User: The target is a putative glutaredoxin from Actinomycetes: MRDQGSENTEPTGNADDGLVVYWRPMCPFCMKLRAQLRVKGLQYTAVNIWRDPEAAAFVRSVADGNETVPTVTVAGKPMVNPSLNRLVAAVGERAPHLLHRQD

The starting binder is a nanobody: QVQLVESGGGLVQAGGSLRLSCAVSGRTSSVFAMGWFRQAPGKEREFVATIFWLTGRLLYADSVKGRFTISRDTAKNMVFLQMNSLKIEDTALYYCAVGTYYIPSRVRTPEGYDYWGQGTQVTVSS

Predicted complex (target, then binder):
């Protein structure tokens, strides 16, 4: 998990692509959401858009041209700055295996 | 829904060249990346090259760097693979693929791509 310097992917417990969180440093909403996901035990992949121009471009393509973070994909479907409740509901609908993950 | 059609495969002698084409249709506004993969008989599907649609940035497998060139025609929604200095080990079924979202660790793997063509055969003879 500890950064590889130039890599902007920070996996938080698995390589499961069901939940991806696009974030940046010094983003309070990003830190809150990532902490909330860890408390819930939801596995996710973190992508730092400041270290990956392609990730930043992806976020702009789904957030009306803005680099709005946090942006999340649940089984590939984007959600811009979702609440935890809305995110968990989307996980239950599109990637329910993440809710049953034994840990 | 995205549909992909490959063309341009064939039989060629080692050292020769081929140009593959992939036409993309359907909901093309969701395309994030287009890539080429290949699969030789009895082997896993292997990454060849990708172009990121939003930025134009290119990625290549080490085995094809300097010999293959991926390019695009954005007006026609086409991607091309120019294959030069072909070797017998380049023989494979070549697939065009589209990804609609981005996971950096998967861009060089089939799991990073949502839609696939049916493939075009490239056979390199001695």
């Amino acid at each position: 998990m500890r950064d590889q310097g130039s890599e902007n992917t920070e996996p938080t417990g698995n390589a499961d692509d069901g939940l991806v969180v696009y974030w940046r440093p010094m983003c309070p909403f990003c830190m809150k959401l990532r902490a909330q996901l860890r408390v819930k035990g939801l596995q996710y992949t973190a992508v730092n858009i400041w270290r990956d121009p392609e990730a930043a471009a992806f976020v702009r393509s789904v957030a009306d041209g803005n680099e709005t973070v946090p942006t999340v994909t649940v089984a590939g479907k984007p959600m811009v700055n979702p609440s935890l409740n809305r995110l968990v509901a989307a996980v239950g609908e599109r990637a329910p295996h993440l809710l049953h993950r034994q840990d | 829904q995205v549909q992909l059609v490959e063309s341009g495969g064939g039989l060629v002698q080692a050292g020769g060249s081929l140009r593959l084409s992939c036409a993309v249709s359907g909901r093309t506004s969701s395309v994030f990346a287009m890539g080429w993969f290949r699969q030789a008989p009895g082997k896993e599907r292997e990454f060849v090259a990708t172009i990121f649609w939003l930025t134009g940035r290119l990625l290549y497998a080490d085995s094809v760097k300097g010999r293959f060139t991926i390019s695009r025609d954005t007006a026609k929604n086409m991607v091309f693979l120019q294959m030069n200095s072909l070797k017998i080990e380049d023989t494979a079924l070549y697939y065009c693929a589209v990804g609609t979202y981005y996971i950096p660790s998967r861009v060089r793997t089939p799991e990073g791509y949502d839609y696939w063509g049916q493939g075009t055969q490239v056979t390199v003879s001695s």

Where do they meet?

Advisor: On a target helix and neighbouring strands and loops. Numbering runs sequentially along each chain, not by an antibody scheme. In the binder's CDR1 loop, Phe32 lies against target Glu54 and Phe58. In CDR2, Phe52, Thr55 and Arg57 gather around target Glu54, while Leu54 meets target Ala57. CDR3 stretches from that helix to target Val20, Tyr22 and Val47. All structures and binding changes here are computed predictions, not laboratory measurements.

User: What do the binder mutations Phe52Leu, Arg106Ile and Glu111Asp do together?

Advisor: The modelled interaction gets much weaker. Originally, Phe52 rests on target Glu54, Arg106 hydrogen-bonds to the backbone of target Ala15, and Glu111 has no stable partner. The variant cannot be placed reliably, and no single mutation can be blamed.

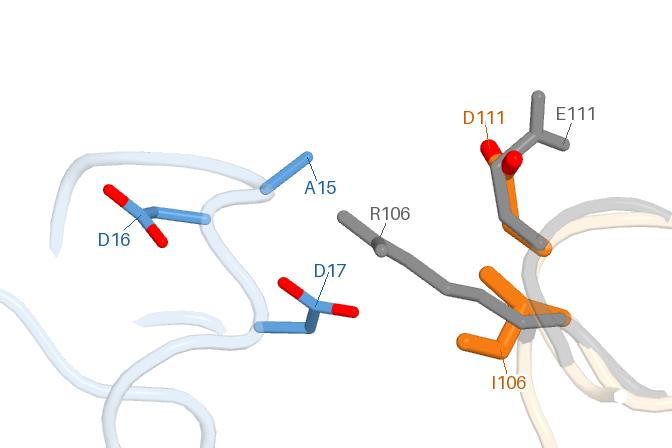
Glu111Asp and Arg106Ile are overlaid on the earlier pose, with old side chains gray, new ones orange, and target Ala15, Asp16 and Asp17 blue. Dashes in these pictures mark polar contacts in a single prediction; a bond that most other predictions lack is treated as absent in the text.

User: What about Tyr102Asp?

Advisor: It greatly weakens the modelled interaction. Tyr102, in CDR3, makes a backbone hydrogen bond with target Tyr22, hydrogen-bonds to target Asp52, and nestles against target Asp52, Glu54, Ala55 and Phe58. Aspartate gives no dependable pose, probably because it removes the ring and brings negative charge to an acidic patch.

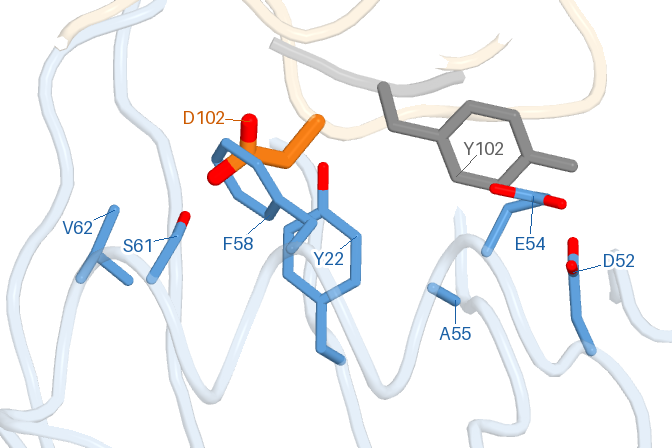
Tyr102Asp is overlaid on the earlier pose beside target Tyr22, Asp52 and Glu54.

User: And Thr100Ser, Tyr102Trp and Glu111Thr?

Advisor: The modelled interaction becomes far weaker, and the binder's position is uncertain. Thr100 only grazes target Phe58 and Glu111 has no regular contact, so suspicion falls on replacing Tyr102 with a larger ring lacking its hydroxyl. That mutation is not isolated, however.

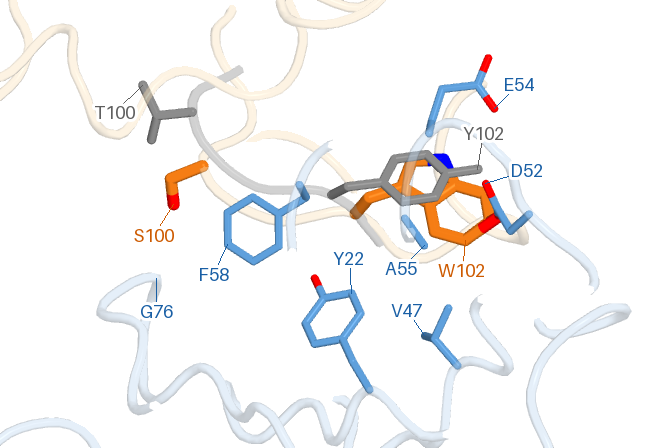
Tyr102Trp and Thr100Ser appear with target Tyr22, Asp52 and Phe58.

User: How about Tyr101Trp, Tyr102Arg and Ile103Arg?

Advisor: They leave the modelled interaction much weaker. Besides the Tyr102 contacts, they alter Tyr101, against target Phe58 and Gly76, and Ile103, against target Val20. No trustworthy pose emerges. Long, charged arginines may suit this partly hydrophobic surface poorly.

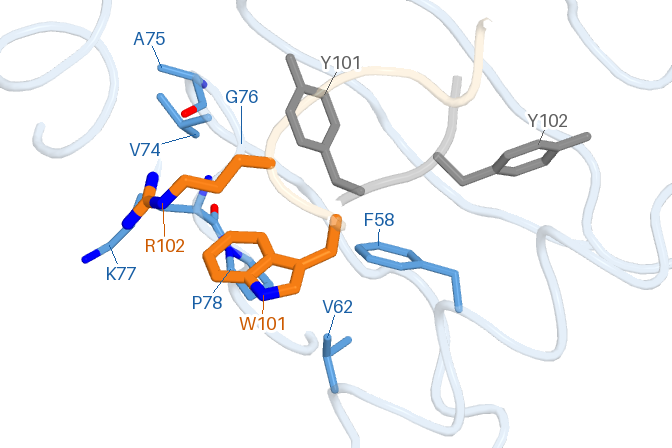
Tyr101Trp and Tyr102Arg are overlaid on the earlier pose near target Phe58 and Gly76.

User: What happens with Val31Thr, Leu54Asn and Ile103Val?

Advisor: The modelled interaction gets stronger, and this variant replaces the start as the working design. Asn54 keeps the contact with target Ala57, Val103 keeps target Val20, and Thr31 brushes target Phe58, where valine had no lasting contact.

The binder also shifts. Its Ser29 hydrogen-bonds to the backbone of target Gly76, Ser30 meets target Phe58, and Tyr101 reaches target Val20. Meanwhile Phe32 leaves target Glu54, and Arg106 loses its bond to target Ala15. The gain may come from this repositioning, but no one mutation can take credit.

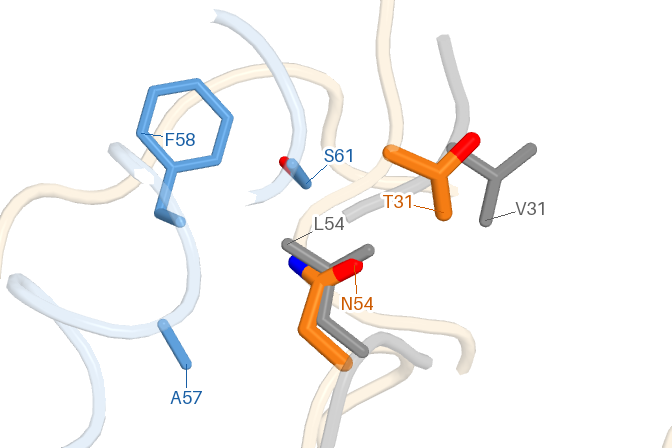
Leu54Asn and Val31Thr appear near target Ala57, Phe58 and Ser61, with the old binder overlaid on the new pose.

User: What does Ser29Leu do?

Advisor: It strengthens the modelled interaction and is carried forward. This CDR1 position trades its hydrogen bond to target Gly76 for packing against target Lys77, whose long hydrocarbon stem plausibly suits leucine. As the pose adjusts, binder Ser30 takes over bonding to the Gly76 backbone and meets target Pro78, while Tyr101 leaves target Phe58.

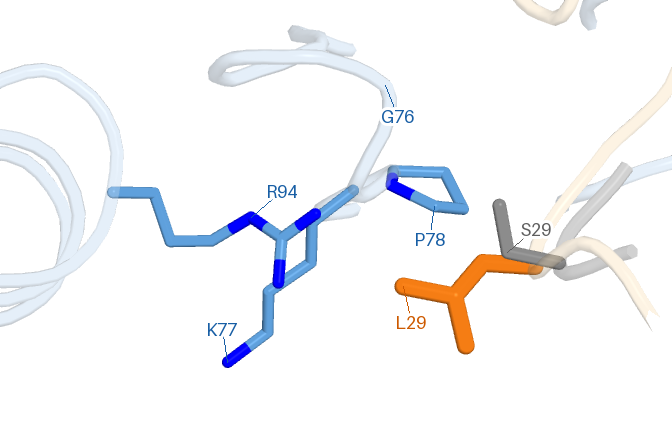
Ser29Leu is shown with target Gly76, Lys77 and Pro78.

User: And Tyr102Asp on this background?

Advisor: Again the modelled interaction gets far weaker. Tyrosine still bonds to target Tyr22 and Asp52 in the working design, whereas aspartate yields no reliable placement. The same lost packing and charge repulsion probably apply.

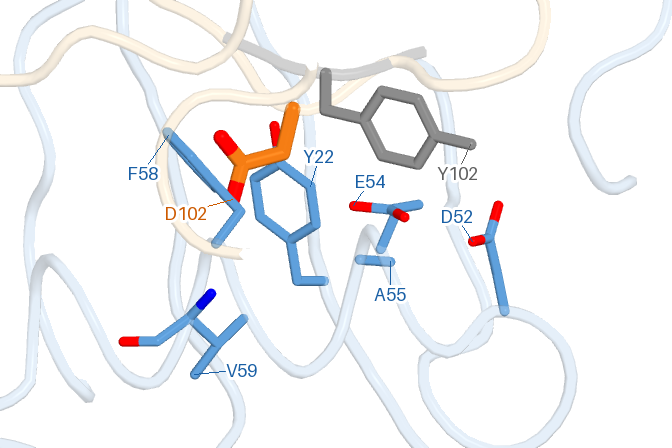
Tyr102Asp is overlaid on the earlier pose among target Tyr22, Asp52 and Ala55.

User: What about Asn54Trp?

Advisor: The modelled interaction weakens sharply. Asparagine lies against target Ala57, but tryptophan meets target Ser61 instead, a helical turn away, and binder Arg57 loses a salt bridge with target Glu54. The bulky ring may disturb how CDR2 sits on the helix.

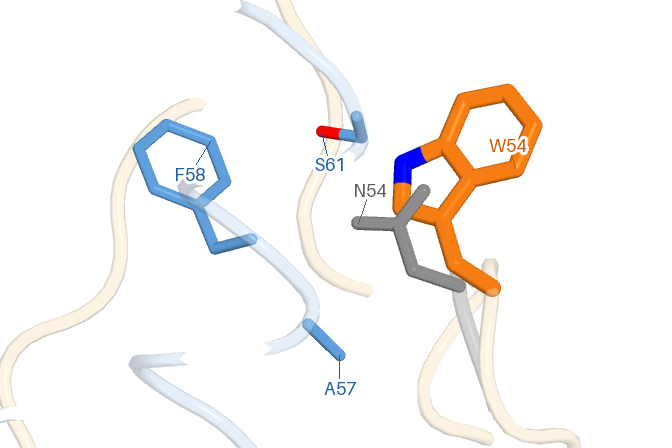
Asn54Trp is shown beside target Ala57, Phe58 and Ser61.

User: How does Phe32Tyr fare?

Advisor: The modelled interaction grows stronger, so Tyr32 joins the working design. Either ring rests against target Phe58, but the pose moves: binder Tyr101 regains that same residue, while Ser30 gives up target Gly76 and Pro78. The added hydroxyl shows no hydrogen bond to the target, so the benefit may lie in better aromatic packing.

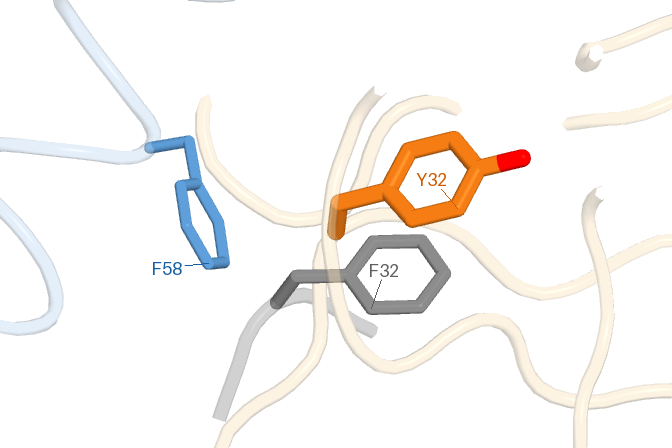
Phe32Tyr is shown with target Phe58.

User: And Phe52Gly, Thr55Glu and Arg106Ile?

Advisor: Together they make the modelled interaction much weaker, with no settled pose. Phe52 and Thr55 both contact target Glu54, the threonine also through a hydrogen bond, while Arg106 only skims target Asn14 and Thr45. Removing a ring and adding a like charge beside target Glu54 could both hurt.

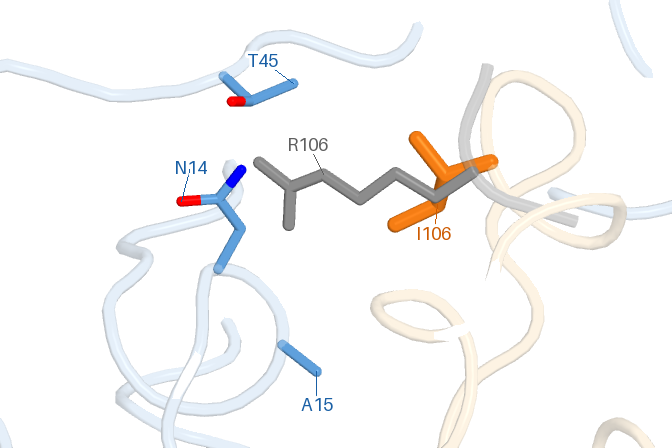
Arg106Ile is overlaid on the earlier pose near target Asn14, Ala15 and Thr45.

User: What does Tyr115Ile do?

Advisor: The modelled interaction stays about the same, and the mutation is not kept. This CDR3 tyrosine just grazes target Asn8, and isoleucine has no consistent partner, suggesting a peripheral position. The pose shifts and binder Tyr101 leaves target Phe58 without evident cost.

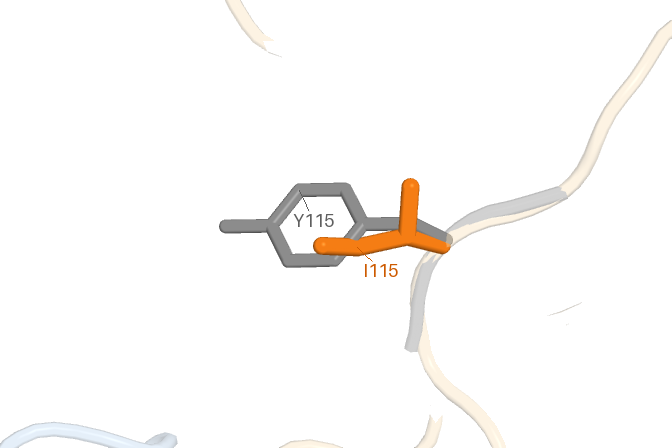
Tyr115Ile is shown with the old binder overlaid on the new pose and no target residue close enough to draw.

User: How about Tyr32Glu, Tyr101Arg and Tyr115His?

Advisor: The modelled interaction gets far weaker. In the working design, Tyr32 lies on target Phe58, Tyr101 covers target Val20, Phe58, Thr73 and Gly76, and Tyr115 is marginal. The variant has no credible pose, plausibly because charges replace rings on a largely nonpolar patch.

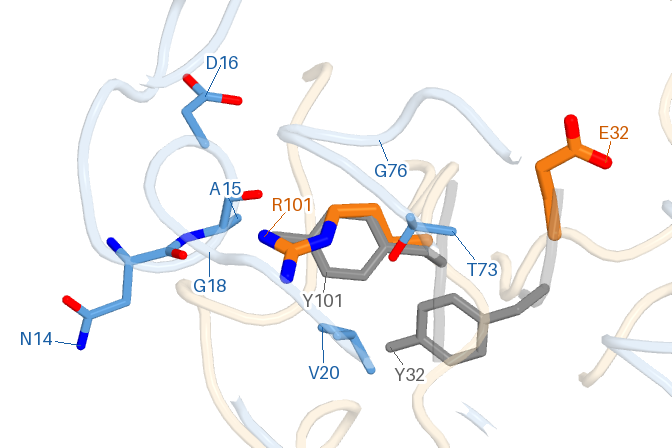
Tyr101Arg and Tyr32Glu are overlaid on the earlier pose with target Val20, Thr73 and Gly76.

User: What about Thr55Ser, Tyr101His and Tyr102Trp?

Advisor: A much weaker modelled interaction results, and the new contacts cannot be trusted. Serine keeps a hydroxyl that could serve target Glu54, and both CDR3 replacements remain aromatic. Chemical resemblance therefore seems insufficient at one or more of these positions.

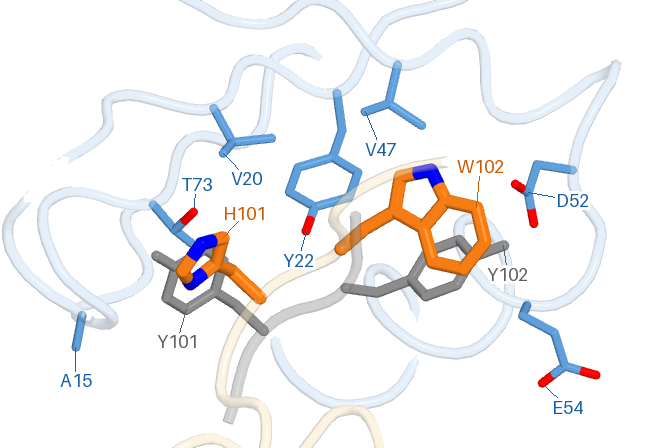
Tyr102Trp and Tyr101His appear with target Val20, Tyr22 and Asp52.

User: And Asp114Ile?

Advisor: The modelled interaction weakens. This CDR3 aspartate lightly touches target Asn8 and Ala15, while isoleucine holds no contact. Binder Tyr101 loses target Phe58, yet binder Leu29, Ser30 and Val103 gain target Gly76, Pro78 and Thr45, respectively. These contacts do not clearly explain the decline.

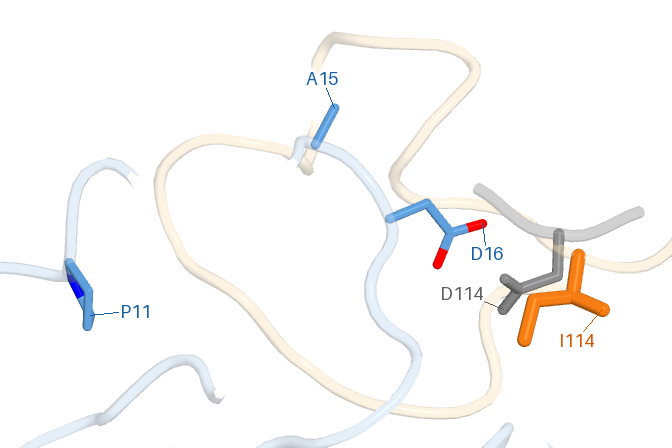
Asp114Ile is shown with target Pro11, Ala15 and Asp16.

User: What happens with Thr31Tyr?

Advisor: It makes the modelled interaction much weaker. Threonine brushes target Phe58 and Ser61, but tyrosine finds no stable partner. The binder shifts, separating Leu29 from target Lys77 and Ser30 from target Phe58, so the larger side chain may unseat CDR1.

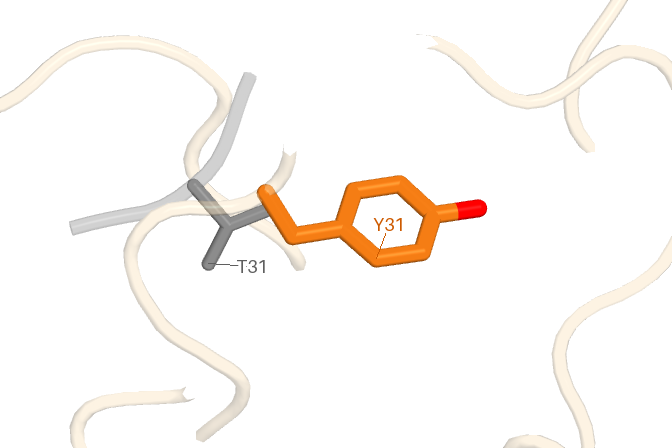
Thr31Tyr is shown with no target residue near enough to draw.

User: How does Glu111Lys fare?

Advisor: The modelled interaction is essentially unchanged, and the working design keeps Glu111. Glutamate only skims target Asn14, and lysine makes no persistent contact. Although the pose moves, charge at this CDR3 position appears to matter little.

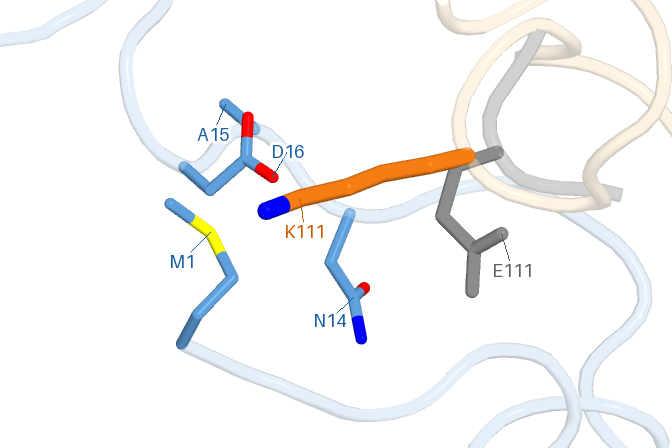
Glu111Lys appears with target Asn14, Ala15 and Asp16.

User: What about Ser30Val?

Advisor: The modelled interaction gets weaker. Serine sits against target Phe58, whereas valine only grazes target Phe58 and Val62, and binder Leu29 loses target Lys77. A branched side chain may fit this stretch of CDR1 less well.

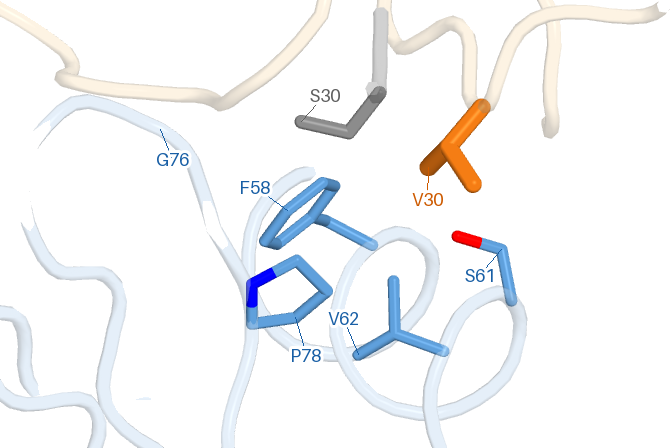
Ser30Val is shown with target Phe58, Val62 and Gly76.

User: Which design comes out best overall?

Advisor: The one carrying Ser29Leu, Val31Thr, Phe32Tyr, Leu54Asn and Ile103Val, whose modelled interaction is far stronger than the start's, with a confidently predicted interface.

Its sequence is: QVQLVESGGGLVQAGGSLRLSCAVSGRTLSTYAMGWFRQAPGKEREFVATIFWNTGRLLYADSVKGRFTISRDTAKNMVFLQMNSLKIEDTALYYCAVGTYYVPSRVRTPEGYDYWGQGTQVTVSS

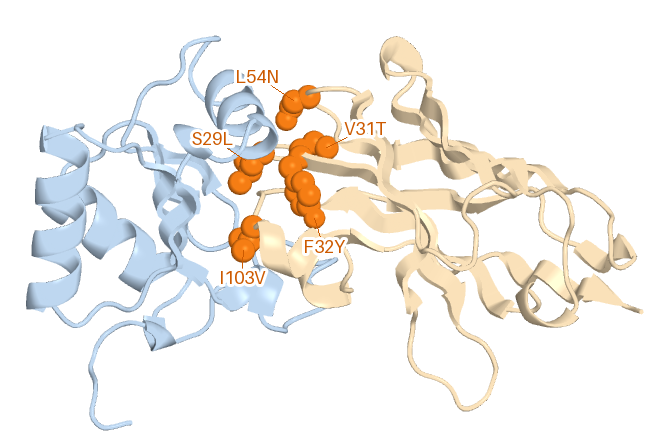
The whole final complex has the target in pale blue and the binder in pale orange, with side chains that differ from the start as orange spheres.

User: So what does this target want from a binder?

Advisor: The predictions favor tyrosines at binder positions 32, 101 and 102, clustered around target Phe58. Tyr102 also supplies hydrogen bonds to target Tyr22 and Asp52, and every variant replacing it fares far worse, though only aspartate is tried alone. Beside it, compact, nonpolar Val103 and Pro104 cover target Val20 and Val47.

In CDR1, they favor leucine at 29 against target Lys77, serine at 30 and a modest side chain such as threonine at 31. In CDR2, the favored design keeps Phe52, Thr55 and Arg57 around target Glu54, offering a ring, a hydroxyl and a positive charge, with Asn54 against target Ala57.

The predictions argue against bulky rings at binder positions 31 and 54, valine at 30, isoleucine at 114 and negative charge at 102. Combined variants also caution, less specifically, against charges at binder positions 32, 55, 101 and 103. Binder positions 111 and 115 tolerate the single mutations tried, but offer no predicted gain.